The target was the bacterial ribonuclease P protein component.

Target sequence: MLKKQHRITSEKDFKRIYQKGKFFNIDGINIRFMPNRLSYSRVAIVVLKKGTKKAVKRNKVKRQVREIIRLMFLKIKPRFDIVITVKIDLSSKKYQEIEKSLLEGLKRIRLIDDEKNRNNIN

Starting binder: NEEEDLDPEERQEMYLYARLIYRAAIERYGDIGMTADEFFHAFMNDDAVHDAAVALHEEVFGQ

Backbone model:
Amino acid sequence: MLKKQHRITSEKDFKRIYQKGKFFNIDGINIRFMPNRLSYSRVAIVVLKKGTKKAVKRNKVKRQVREIIRLMFLKIKPRFDIVITVKIDLSSKKYQEIEKSLLEGLKRIRLIDDEKNRNNIN
Amino acid sequence: NEEEDLDPEERQEMYLYARLIYRAAIERYGDIGMTADEFFHAFMNDDAVHDAAVALHEEVFGQ
């Protein structure tokens, strides 16, 4: 479970993230992100009914995503607010498949360092 | 009541998501005849409301 300080709990902050943040979609997961004014990053996780209609399945997916993010949290670039939204039914996916999608997405948006990207002249 | 089956942290995150849609609906259509809490209940318990709300969110904020 993420520490309370590492969660987004303010409607004002949610609004700012959605109005001004960038987003990236990968494997039915939306990652919306923007800089914050804190010394650490914060995360929120939303699993929509649209994709996963059964509450038990949504709870399972949300717990898996939360644990994945908790375990990789120290690798995530600080000073960002991040909202992860699951839009499709991931309840049949293995934990490792969801983890791979999240890691790839976070690397693509440069919130986790990808050593392969360091060889690109960009 | 699906909102009662979530732990408090998970309910809060879903509430913030739904609240953002509620404000977008008010901005676009004006008074929609319900409070934010009434909207959240419908968002969690009515598939048609949920799907329409998500569509509005994607229209307003992008996918």

All structures and outcomes here were computed, and none was confirmed by experiment.

## Candidate 1

E58M was predicted to be tolerated, and the starting design remained the running best. In helix 3 of the binder, E58 had formed a salt bridge with target K87. Methionine lay against the same lysine without pairing with its charge, which suggested that the bridge was dispensable.

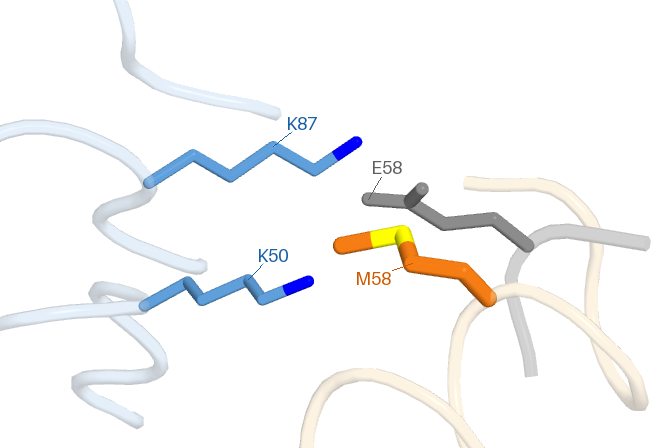
E58M near target K50 and K87, with the old side chain in gray, the new one in orange and target residues in blue. Here and below, any dashes link polar atoms that lie close in one sampled model; the text follows the consensus of the predictions, so the two can differ.

## Candidate 2

H50Q was predicted to be severely damaging and was dropped. H50, also in helix 3, had nestled against the target's L48–K50 loop and hydrogen-bonded to the backbone of K49 and K50. Glutamine reached only K49, so the flat histidine ring probably supplied a fit that a flexible amide could not.

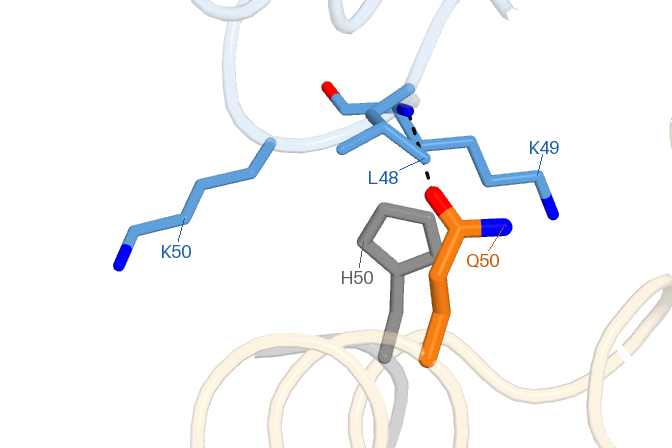
H50Q beside target L48, K49 and K50.

## Candidate 3

E9F+L20I+R23F+E58Q was predicted to be tolerated, leaving the running best unchanged. In helix 1, F9 still touched target R7 but gave up the salt bridges to R7 and R66, and F23 lost the bridge to target E11. Q58 let go of K87. I20 retained target K15 and Y18 and added F14, which may have offset these losses.

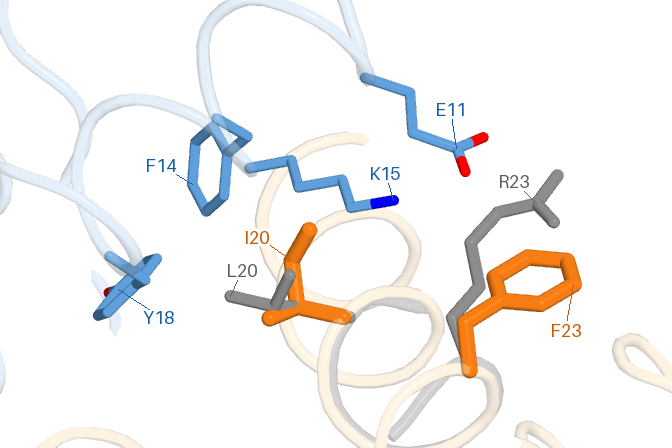
L20I and R23F with target E11, F14, K15 and Y18.

## Candidate 4

For L20W+H50Y+E58K, the prediction was severe damage, and the set was discarded. The binder could not be placed reliably, so the new contacts were unknown. Larger rings may have crowded the sites at target K15 and Y18 or the L48–K50 loop, and K58 may have repelled K87.

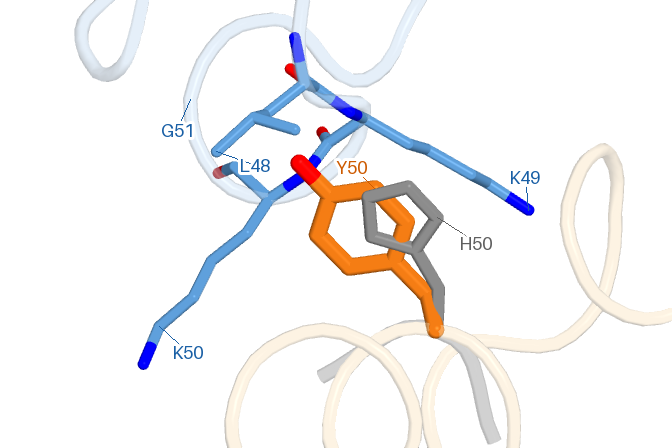
H50Y with target L48, K49, K50 and G51.

## Candidate 5

R23H was predicted to be tolerated but was not adopted. A hydrogen bond from histidine replaced arginine's salt bridge to target E11, so a full positive charge seemed unnecessary here.

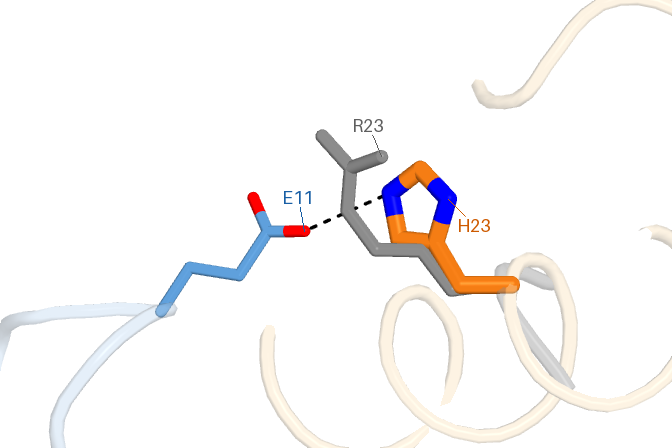
R23H opposite target E11.

## Candidate 6

M14A+R23H+D46S was predicted to be damaging and was set aside. H23 again bonded to target E11. A14 lost methionine's faint contact with target V46 and V47, while S46, in a binder loop, only grazed K49. Since R23H alone had been tolerated, the cost probably involved the other mutations, though their sparse contacts explained little.

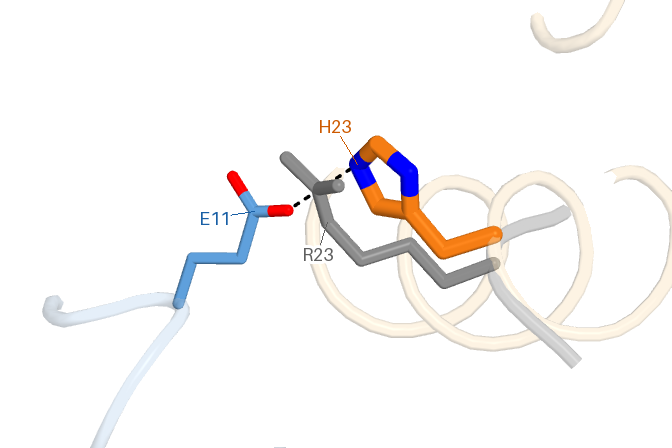
R23H and target E11.

## Candidate 7

Severe damage was predicted for H50D, which was rejected. No dependable model of the complex emerged. Aspartate might have been expected to suit target K49 and K50, but histidine had gripped their backbone and touched L48. As with glutamine, losing the ring's shape and bonding geometry was the likely problem.

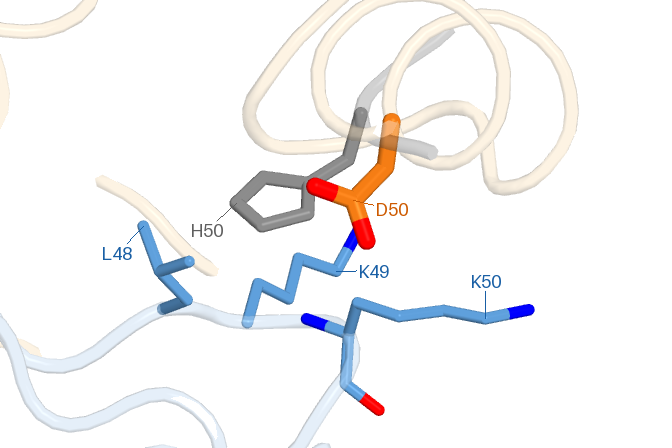
H50D at target L48, K49 and K50.

## Candidate 8

Q12N+L16V+D47Q was predicted to be damaging and went no further. In helix 1, the shorter N12 hardly reached target T9, and V16 kept E11 and F14 but lost T9 and S10. Q47 exchanged a salt bridge to target K49 for a bond to its backbone. Reduced coverage around T9 was a plausible cause, though not an isolated one.

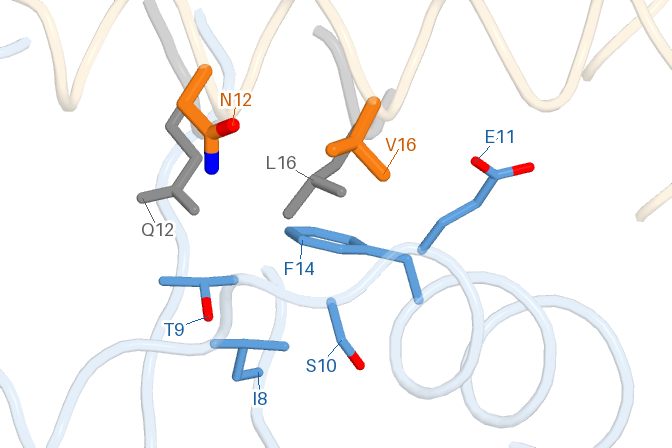
L16V and Q12N along target I8, T9, S10, E11 and F14.

## Candidate 9

V54A was predicted to be severely damaging and was not kept. One turn from binder H50, V54 had rested against target L48 and K50. With alanine, the binder's position became uncertain, suggesting that this small hydrophobic contact helped anchor helix 3.

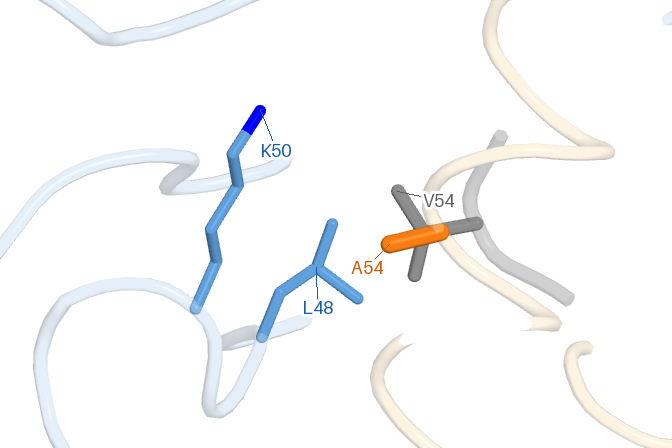
V54A next to target L48 and K50.

## Candidate 10

The prediction for D5H+L6N+L16I was damaging, so the running best stood. In the binder's opening loop, H5 lost a marginal contact with target N59, while N6 gained a hydrogen bond to it. I16 held target T9, E11 and F14 but missed S10. As with valine, branching close to the backbone may have suited this site less well than leucine's shape, although the loop mutations could also have been responsible.

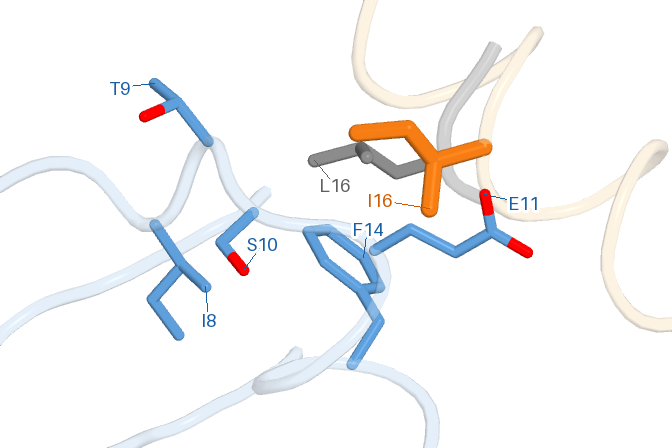
L16I against target I8, T9, S10, E11 and F14.

## Candidate 11

E9F+L20I+E58Q+G62L was predicted to be damaging and was abandoned. F9 again lost its salt bridges, though its backbone bonded to target K62. I20 added F14, and Q58 only brushed K87. Near the binder's tail, L62 met target F23 and N30 but lost glycine's backbone bond to R32. The other mutations had been tolerated alongside R23F, making G62L the likeliest cause.

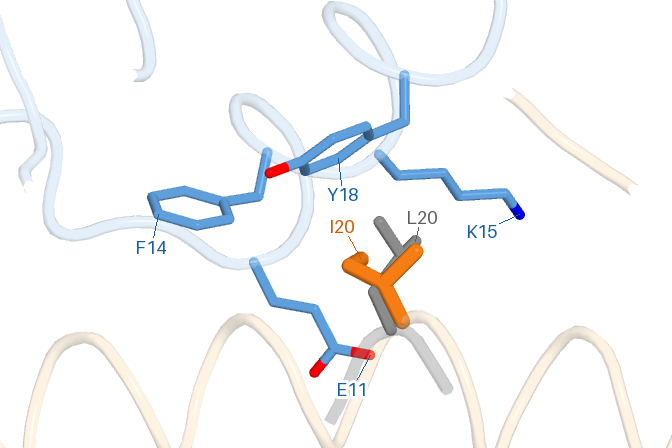
L20I among target E11, F14, K15 and Y18.

## Candidate 12

E10T was predicted to be advantageous and became the running best. In helix 1, E10 had leaned on target K62 and bonded to it through its own backbone, without forming a salt bridge. Threonine still lay against K62. The contacts did not explain the gain, though a compact, neutral side chain may have fitted more easily.

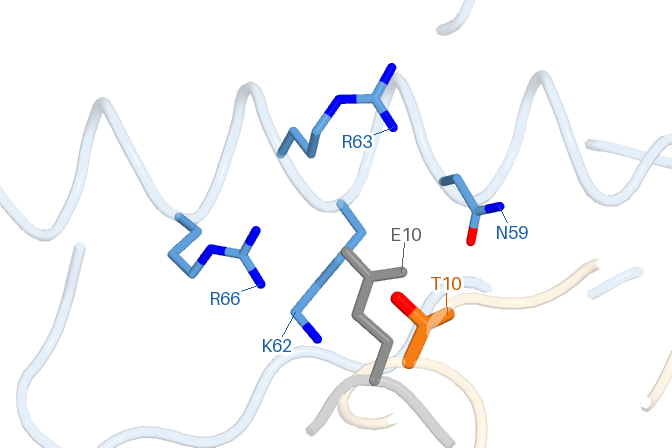
E10T near target N59, K62, R63 and R66.

## Candidate 13

Added to E10T, A42L+D47E+H57Q was predicted to be advantageous and was carried forward. Position 42, in helix 2, stayed clear of the target. The longer E47 moved its salt bridge from target K49 to K53, and Q57 preserved histidine's contact with Y18. Elsewhere, binder Q63 gained contact with target F23. No single mutation could be credited.

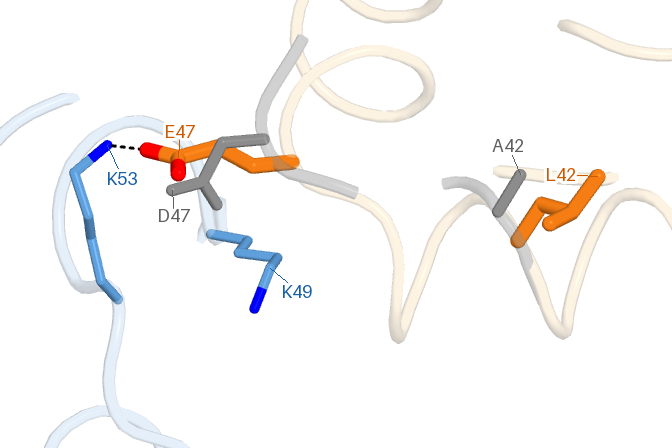
D47E and A42L, with target K49 and K53.

## Candidate 14

Y17M was predicted to be tolerated, and the running best kept its tyrosine. From helix 1, Y17 had covered target F14, Y18, V46 and L48. Methionine reached all but L48, suggesting that hydrophobic bulk mattered more than an aromatic ring.

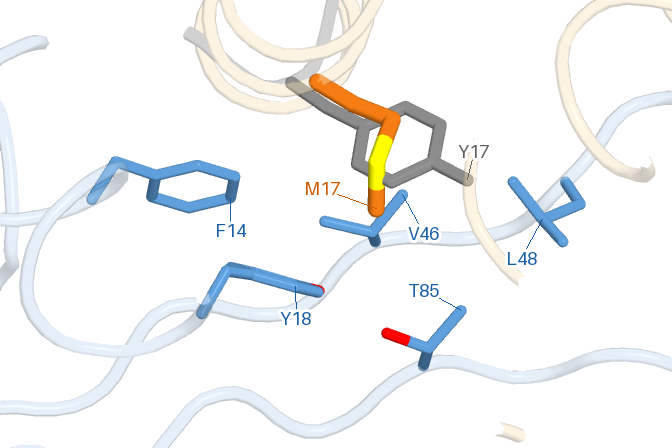
Y17M facing target F14, Y18, V46, L48 and T85.

## Candidate 15

An advantage was predicted for E4D+D5N+E13S+M14N, which joined the running best. D4, like E4, made no lasting contact. N5 kept a backbone bond to target N59 and added contact with V56. S13 preserved the bond to the backbone of target I45, touched V46 in place of A44 and I45, and replaced the salt bridge to K62 with a hydrogen bond. N14 bonded to the backbone of V47, which methionine had merely skimmed.

Nearby, binder E2 engaged target K54 and A55, and E3 paired with K49. Short polar side chains may have suited the exposed edge of the target's strand, but the gain belonged to the whole set.

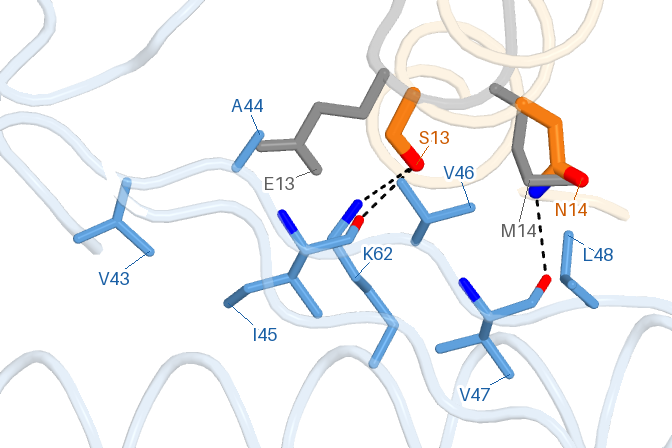
E13S and M14N along target V43 to L48 and K62.

## Candidate 16

D7E was predicted to be tolerated and was not retained. This binder loop residue kept its contact and backbone bond with target N59, and its longer side chain added a salt bridge to R63. Such a bridge, probably exposed to water, evidently counted for little.

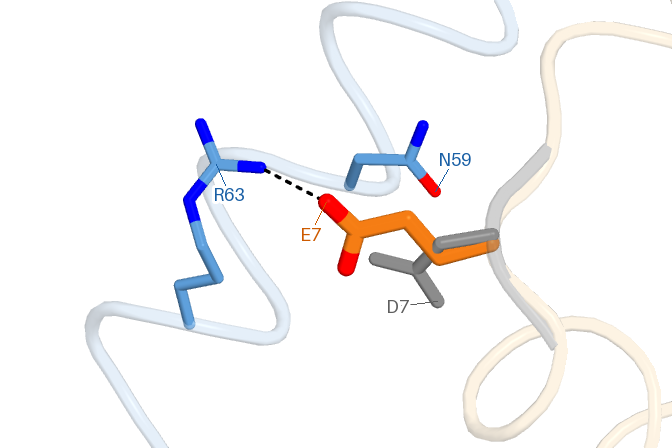
D7E with target N59 and R63.

## Candidate 17

E3K+T10E+F43M+E58R was predicted to be severely damaging and was turned down. K3 lost the salt bridges to target K49 and R58, and R58 on the binder lost the bridge to K87. E10 paired with target R66 but reversed an earlier gain, while M43, like phenylalanine, had only marginal contact. The opening loop also lost its hold on target K54, A55 and V56. Charge reversals facing a basic surface probably contributed.

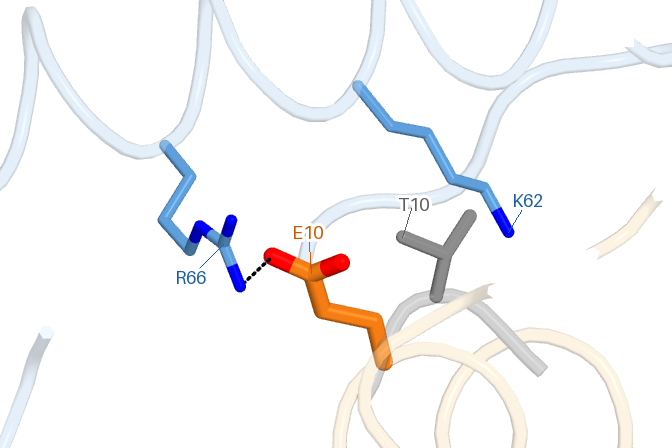
T10E with target K62 and R66, the old binder overlaid on the new pose.

## What the target wants

The best design overall was candidate 15, which carried E4D+D5N+E10T+E13S+M14N+A42L+D47E+H57Q. Its interface was modelled with confidence and predicted to be far better than that of the starting design.

Final binder: NEEDNLDPETRQSNYLYARLIYRAAIERYGDIGMTADEFFHLFMNDEAVHDAAVALQEEVFGQ

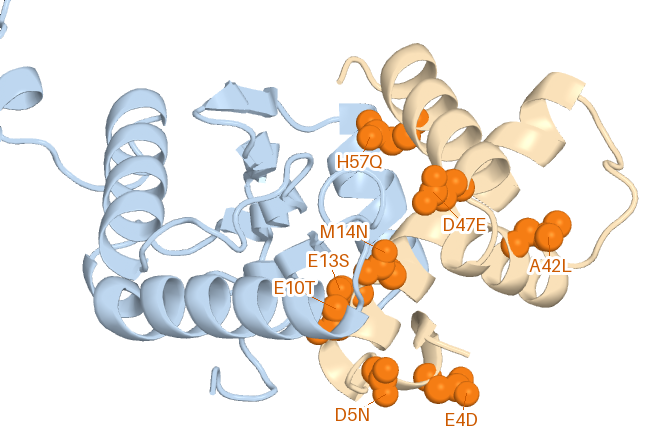
The final complex, with the target in pale blue, the binder in pale orange and side chains that differ from the start as orange spheres.

The predictions favored keeping binder H50 and V54 against the target's L48–K50 loop, with histidine bonding to the backbone and valine supplying hydrophobic contact. They also favored hydrophobic side chains at binder positions 16, 17 and 20, over the surface around target F14 and Y18. Leucine was the safest choice at 16, while 17 accepted methionine. Compact polar residues suited the best design: threonine at 10 beside target K62, and serine and asparagine at 13 and 14 along the I45–V47 backbone, the latter pair tested only within a larger set.

Individual salt bridges mattered less, since those at binder positions 23 and 58 were replaceable and an extra one at 7 brought no clear benefit. The predictions argued against replacing H50 or shrinking V54. With less certainty, they also disfavored leucine in place of G62 and positive charges at binder positions 3 and 58, which faced the target's lysines and arginines.